User: How does this 73-residue minibinder sit on its target, an LpdD-like chaperone-like domain-containing protein from Peptococcaceae?

Target: MAKSSTIQLATGSGRFRISLLLYDTGSGLHGFLVGGDKPHVGGVVLALPRPSLSGHGVGVDCYITPVPGHKDTEVARPLAEKLARVLNQVVVISAGIHLEKLSPDELVQVEEGCDSLAVQALAALRSS

Starting binder: SFLEAIEEDLDALEEEIKERAKKGEPPLYIYHDDGKPRPITDGKELALELVKEAREALEILMKEEEEEEEEEQ

Backbone model:
Amino acid sequence: MAKSSTIQLATGSGRFRISLLLYDTGSGLHGFLVGGDKPHVGGVVLALPRPSLSGHGVGVDCYITPVPGHKDTEVARPLAEKLARVLNQVVVISAGIHLEKLSPDELVQVEEGCDSLAVQALAALRSS
Amino acid sequence: SFLEAIEEDLDALEEEIKERAKKGEPPLYIYHDDGKPRPITDGKELALELVKEAREALEILMKEEEEEEEEEQ
């Protein structure tokens, strides 16, 4: 039986440091994806796993509040989706990555960092 | 602390959700496989439930922070 655990991970440095804090609260996997110039939460993502529409594997529907298109929730959505798909569990991520004046290359690096955090989280959850 | 700052952010998010619903603006969106957001115009209650779940998770984090501080002393 896996232990109930708190997972705390971070990637990047300086203004690009992003932290992922995860807990299993009994209603699913819940967490915070925060960082940037000033940590804050600007939105929440709910990732719901379901049977894939093609009939093979796990698909995921994501709910986002309050609005789409903010960088913090748009970065969090693929992370939440990957966690939900791989674990076949409900995932809720509260997201707040406030980074002013990101270049496209910097946004890609942030996105890659968040995917790395998801991979690291999955590894930690599997080994406990 | 950083966790206390998040609590203030959740309060602000709750108010934004209520304000959007009052204005008739969708407070919740869903993404399916095609990556395009679709509004859920009657989604106020689910949106508020998500903030409530975030607040519950935050309470857990704050309790663990307190326990870690006690152990370090």
């Amino acid at each position: 039986m896996a232990k109930s655990s708190t997972i705390q991970l971070a990637t990047g440095s300086g203004r690009f440091r992003i932290s992922l804090l995860l807990y299993d609260t009994g209603s699913g996997l819940h967490g915070f994806l925060v960082g940037g110039d000033k940590p804050h939460v600007g939105g929440v993502v709910l990732a719901l796993p379901r049977p894939s529409l093609s009939g093979h594997g796990v698909g995921v529907d994501c709910y986002i509040t309050p609005v789409p298109g903010h960088k913090d929730t748009e970065v969090a959505r693929p992370l939440a989706e990957k966690l939900a798909r791989v674990l076949n569990q409900v995932v809720v991520i509260s997201a707040g990555i406030h980074l002013e004046k990101l270049s496209p290359d910097e946004l890609v690096q942030v996105e890659e960092g968040c995917d790395s955090l998801a991979v690291q989280a999955l590894a930690a959850l599997r080994s406990s | 602390s950083f966790l206390e700052a998040i609590e203030e952010d959740l309060d602000a998010l709750e108010e934004e959700i209520k304000e959007r619903a009052k204005k008739g603006e969708p407070p919740l969106y869903i993404y399916h496989d095609d990556g395009k957001p679709r509004p859920i115009t009657d989604g106020k209650e689910l949106a508020l439930e998500l903030v409530k779940e975030a607040r519950e998770a935050l309470e857990i984090l704050m309790k663990e922070e307190e326990e870690e501080e006690e152990e370090e002393q």

Expert: Its strand pairs with target C62 and I64. Helix 1 runs past target V41 and P66, while helix 2 covers the target's sheet around Y23, F32 and L46. All structures and effects here are model predictions, untested by experiment. Each variant is built on the best design so far, the reference, and only improvements carry forward.

User: Binder A5, in helix 1, has no stable target contact. Assume A to E at position 5 is introduced. Is binding predicted to drop?

Expert: No, it's predicted to stay level. The glutamate only grazes target P39.

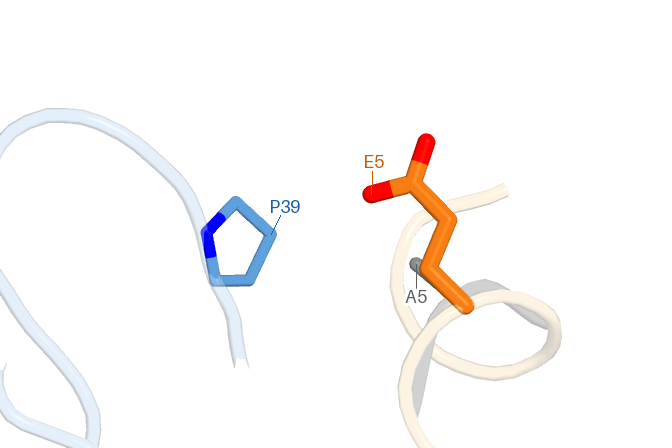
A to E at position 5 near target P39, with the old side chain gray, the new orange and target residues blue. These views use one predicted model apiece and draw its polar contacts as dashes; the discussion ignores those that don't recur across predictions.

User: How does E to Q at position 53 look, where helix 2 meets target H30?

Expert: Unremarkable, with predicted binding unchanged. Glutamine brushes target H30 and V92, and the negative charge seems dispensable.

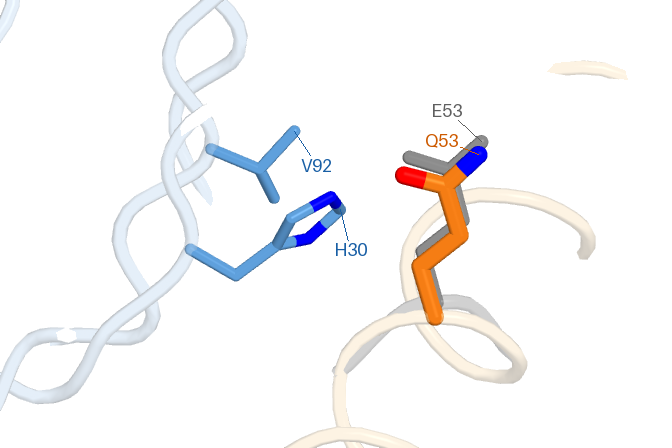
E to Q at position 53, with target H30 and V92.

User: Are E to Q at position 16, P to F at 26, L to A at 50 and L to M at 61 likely to strengthen binding? The first two lie by target P66, the others on its sheet.

Expert: No, they're predicted to weaken it. Methionine keeps target L21, Y23 and F32, but alanine loses V44, possibly leaving a hydrophobic gap.

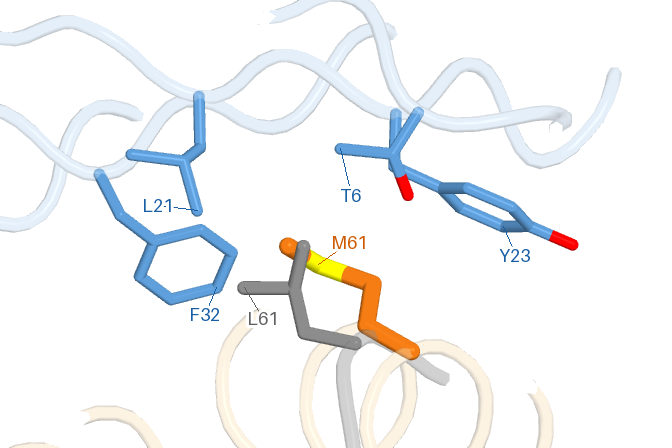
L to M at position 61, with target L21, Y23 and F32.

User: The strand's Y31 hydrogen-bonds to target E74, binder L46 and L61 touch the sheet, and binder E68 is free. Assume Y to I at position 31, L to Y at 46, L to W at 61 and E to N at 68. Does predicted binding drop?

Expert: No, it's expected to hold. Isoleucine loses the E74 bond but still pairs with target C62, suggesting the backbone matters more here.

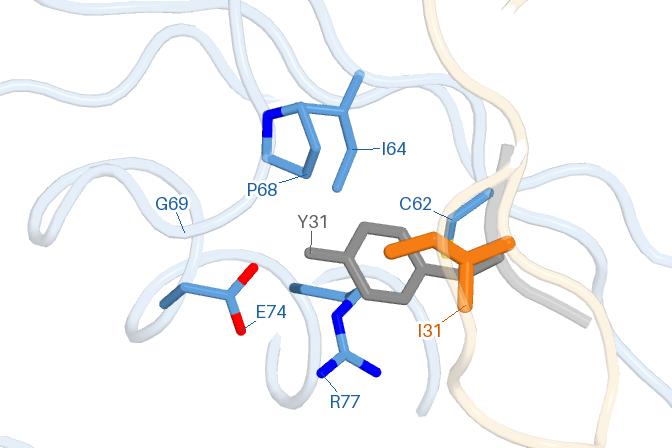
Y to I at position 31, with target C62 and E74.

User: How do L to E at position 13, E to P at 16, R to K at 20 and L to F at 28 look? The originals line the target from Y63 to V67.

Expert: Very poor; predicted binding falls sharply, and no reliable bound arrangement emerges. Proline may disrupt helix 1, and burying glutamate may be costly.

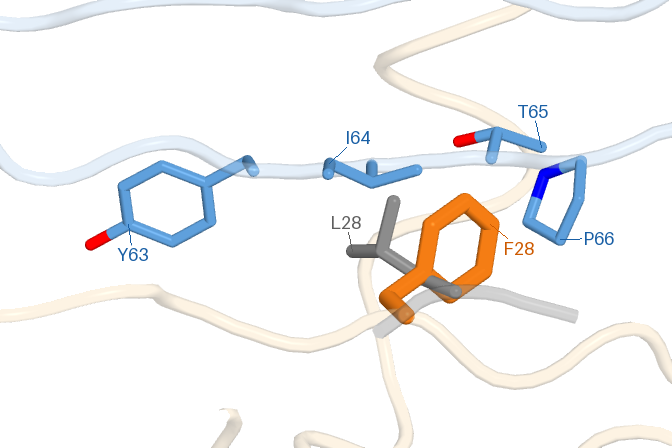
L to F at position 28, with target Y63 and T65.

User: Are L to R at position 28, Y to W at 31, A to V at 47 and E to F at 64 likely to help? Binder L28 and A47 meet target T65, while Y31 and E64 hydrogen-bond to target E74 and T6.

Expert: No, modelled binding is far weaker. The binder can't be placed with confidence, so crowding around target T65 is only a guess.

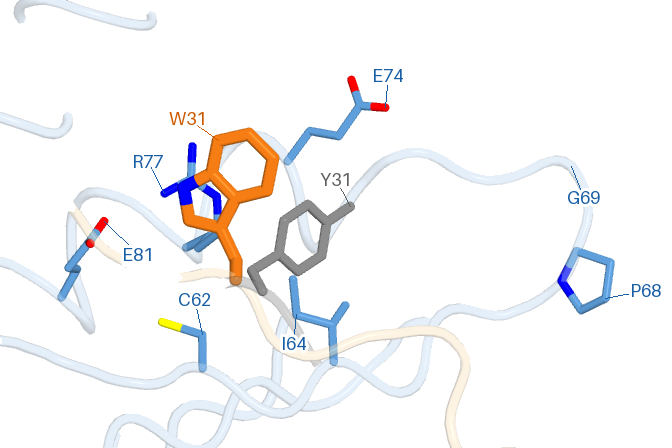
Y to W at position 31, with target I64, E74 and R77.

User: Binder L13 and Y29 touch the target's P66 to P68 loop, D33 pairs with target R50, and L61 covers the sheet. Assume L to A at position 13, Y to T at 29, D to L at 33 and L to F at 61. Is a drop predicted?

Expert: Yes, a large one. Phenylalanine stays on the sheet, but the shortened side chains release the loop and the salt bridge disappears. These losses probably add up.

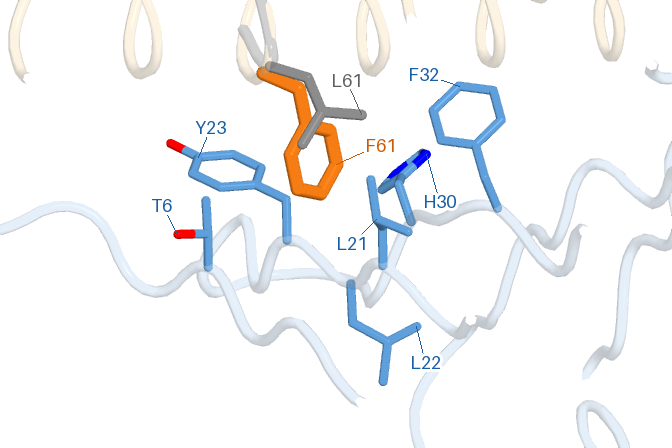
L to F at position 61, with target L21, Y23 and F32.

User: How does E to Q at position 64 look? This helix 2 glutamate hydrogen-bonds to target T6.

Expert: Computed binding is unchanged. Glutamine makes that bond too, which apparently needs no charge.

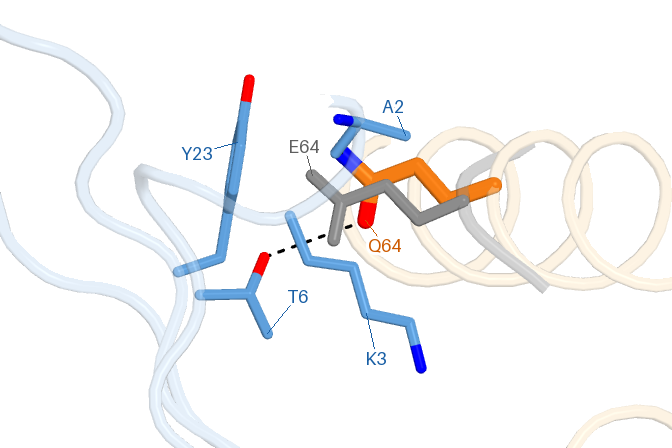
E to Q at position 64, with target T6 and Y23.

User: Is A to E at position 47, where helix 2 rests against target T65, likely to strengthen binding?

Expert: No, it's predicted to weaken it greatly. Glutamate still meets T65, but helix 1 loses target P66 and V67. A longer, charged side chain may wedge the surfaces apart.

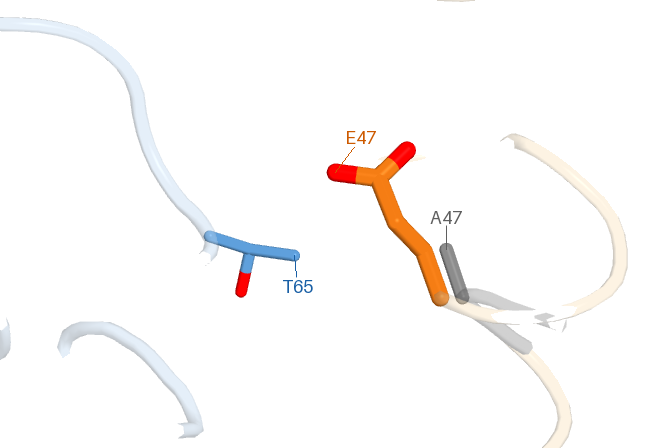
A to E at position 47, with target T65.

User: Binder I17, L28 and the P27 backbone all contact target T65, while E68 is free. Assume I to V at position 17, P to L at 27, L to W at 28 and E to P at 68. Does predicted binding fall?

Expert: Yes, steeply. Tryptophan spans target Y63 to T65, but valine loses contact and position 27 loses its backbone hydrogen bond. The bulkier binder loop may seat poorly.

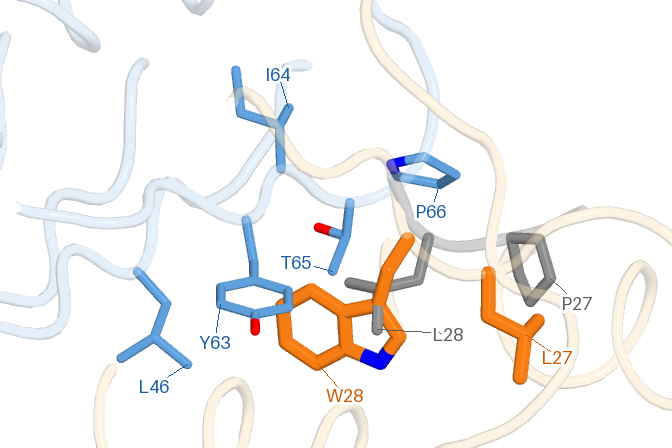
L to W at position 28 and P to L at 27, with target Y63 and T65.

User: How does R to F at position 20 look, where helix 1 touches target V67?

Expert: Neutral, by the prediction. The ring also lies against V67, plausibly standing in for arginine's nonpolar stem.

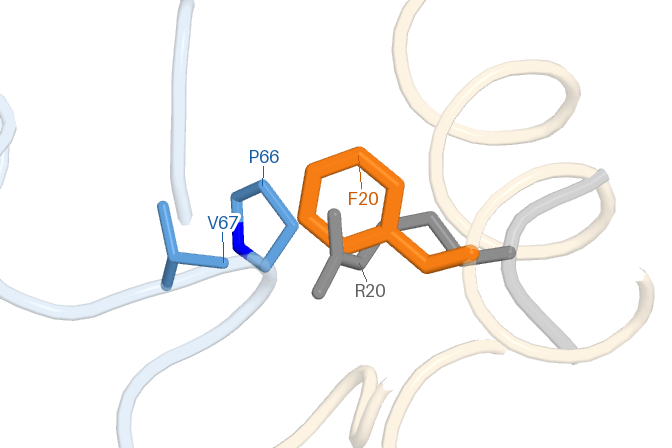
R to F at position 20, with target P66 and V67.

User: Are F to L at position 2, I to L at 6, L to F at 10 and L to M at 28 likely to help? The first three sit around target P39 and V41, the fourth on Y63 and T65.

Expert: No, expected binding is about the same. All four still touch the target, so these hydrophobic swaps seem tolerated. Helix 1 loses target P66 and V67 here too, so that loss alone can't explain the result at position 47.

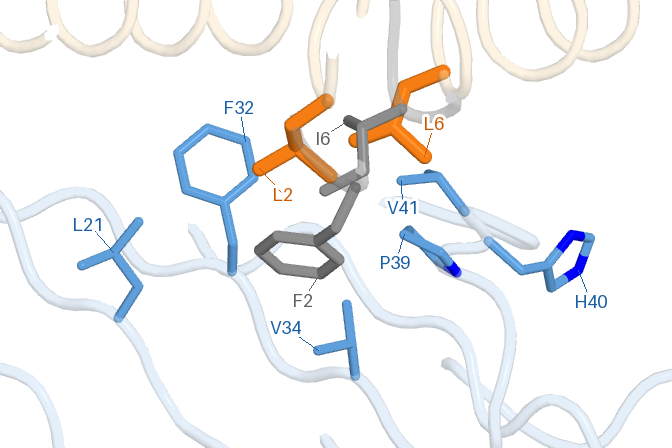
I to L at position 6 and F to L at 2, with target P39 and V41.

User: Binder Y31 touches target I64, P68, E74 and R77. Assume Y to K at position 31. Is binding predicted to drop?

Expert: No, it's predicted to stay level. Backbone pairing survives, and a salt bridge to target E81 may offset repulsion from R77.

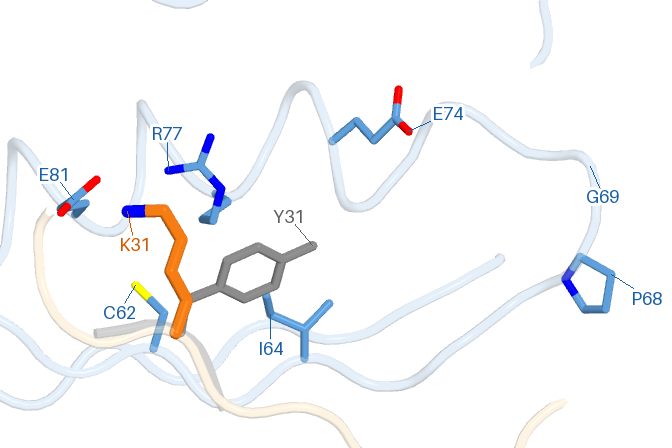
Y to K at position 31, with target R77 and E81.

User: How does L to I at position 50 look? This helix 2 leucine rests on target V44 and L46.

Expert: Promising: predicted binding improves, making this the reference. Isoleucine keeps both contacts and adds target Y63, so branching nearer the backbone seems to fit this hydrophobic patch better. Binder D9 also gains a hydrogen bond to target H40.

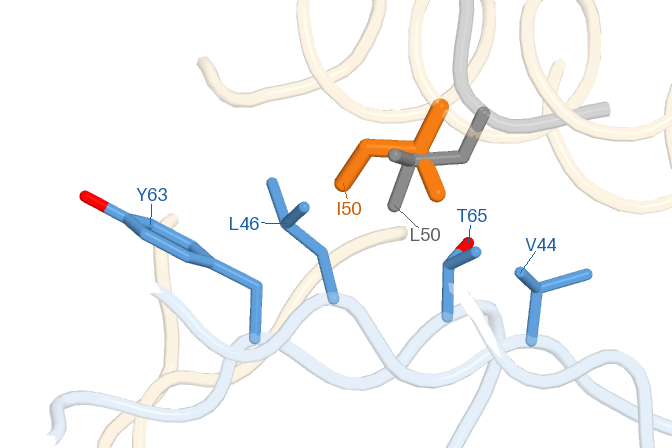
L to I at position 50, with target V44, L46 and Y63.

User: Binder A47 now only skims target T65. Is A to L at position 47 likely to strengthen binding?

Expert: No, it's modelled as far weaker. Leucine presses on T65, while binder D9 loses target H40. Since glutamate also hurts, size looks like the problem.

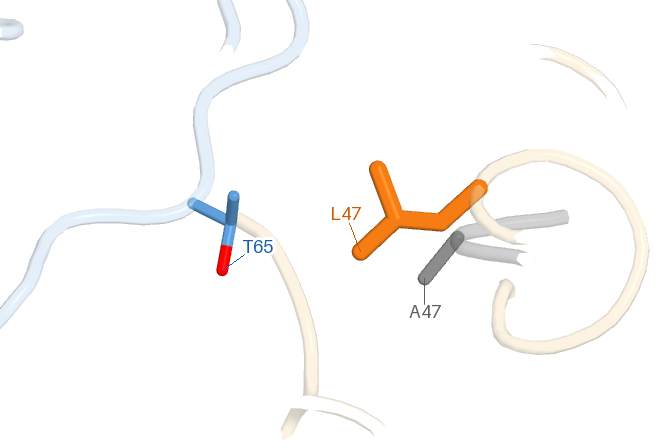
A to L at position 47, with target T65.

User: Binder R20 meets target V67, loop residues L28 and I40 meet target Y63, and E64 brushes target K3 and Y23. Assume R to W at position 20, L to F at 28, I to W at 40 and E to D at 64. Is a drop predicted?

Expert: Yes, a severe one. Both tryptophans keep their partners, but phenylalanine loses Y63. The rings may crowd each other, though no single cause is isolated.

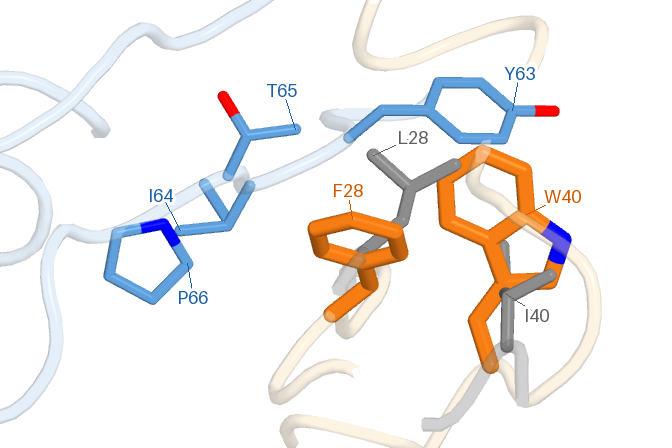
L to F at position 28 and I to W at 40, with target Y63 and T65.

User: How do D to W at position 9, L to Q at 13, R to F at 20 and L to M at 58 look? D9 hydrogen-bonds to target H40 and the V41 backbone; the others touch target P66, V67 and F32, respectively.

Expert: Poor; predicted binding deteriorates. Tryptophan reaches target V34 and P39, and glutamine bonds to T65, but this may not repay losing aspartate's hydrogen bonds and leucine's packing.

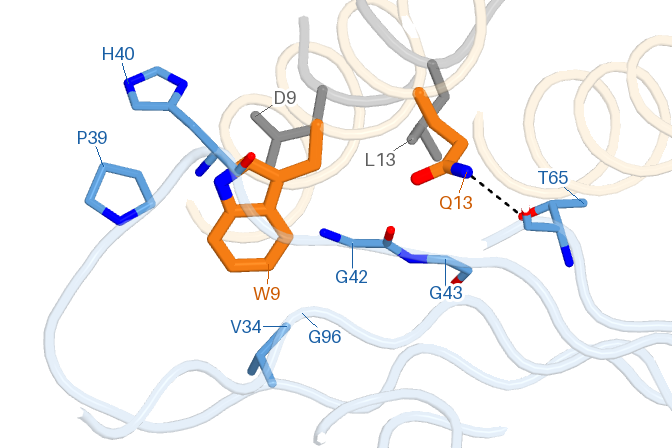
D to W at position 9 and L to Q at 13, with target P39, H40 and T65.

User: Are L to W at position 3, H to R at 32, E to S at 53 and L to A at 58 likely to strengthen binding? Binder L3 and E53 graze target L21 and H30, H32 hydrogen-bonds to target D61, and L58 touches target F32.

Expert: Yes, binding is predicted to improve, and this becomes the reference. Tryptophan covers target L21 and F32, and arginine forms a salt bridge with D61. Serine stays peripheral and alanine keeps F32. Added hydrophobic surface and charge pairing may both help, but neither is tried alone.

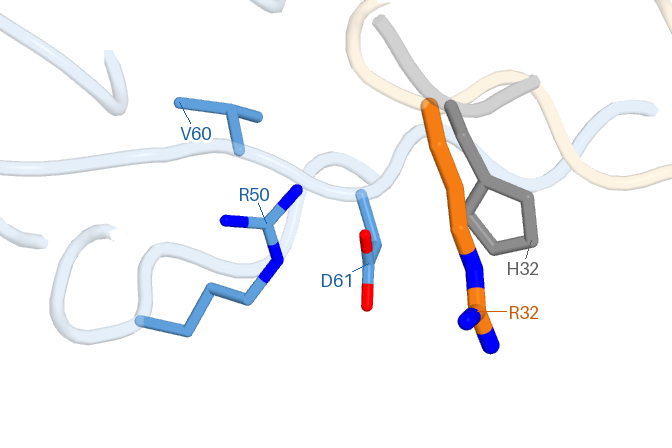
H to R at position 32, with target R50, V60 and D61.

User: Which design comes out best?

Expert: That one, predicted to bind far better than the start. It carries W3, R32, I50, S53 and A58: SFWEAIEEDLDALEEEIKERAKKGEPPLYIYRDDGKPRPITDGKELALEIVKSAREAAEILMKEEEEEEEEEQ

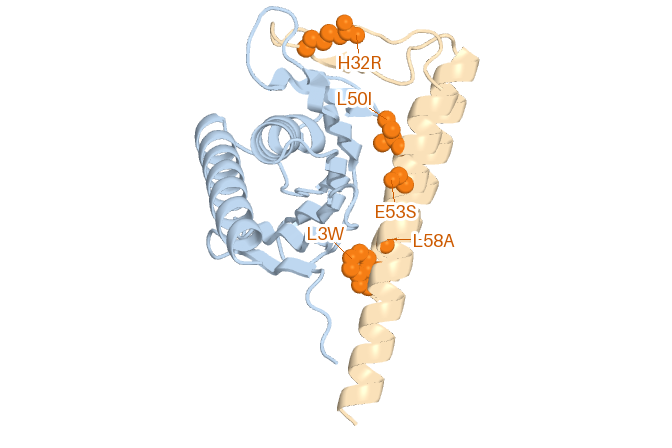
The final complex, with the target pale blue, the binder pale orange and side chains that differ from the start as orange spheres.

User: What does this target want from a binder?

Expert: The predictions favor backbone pairing from binder positions 29 and 31 to target I64 and C62, with latitude in the side chain at 31. They favor hydrophobic cover for the target's sheet: isoleucine at binder position 50, a large nonpolar residue at 61 and possibly tryptophan at 3. Binder L13 and Y29 hold the target's P66 to P68 loop, while binder D9, R32 and D33 supply polar partners for target H40, D61 and R50.

The clearest thing to avoid is enlarging binder A47. Variants that replace L13, or put an aromatic residue or arginine at 28, also fare poorly in the predictions, though always alongside other mutations.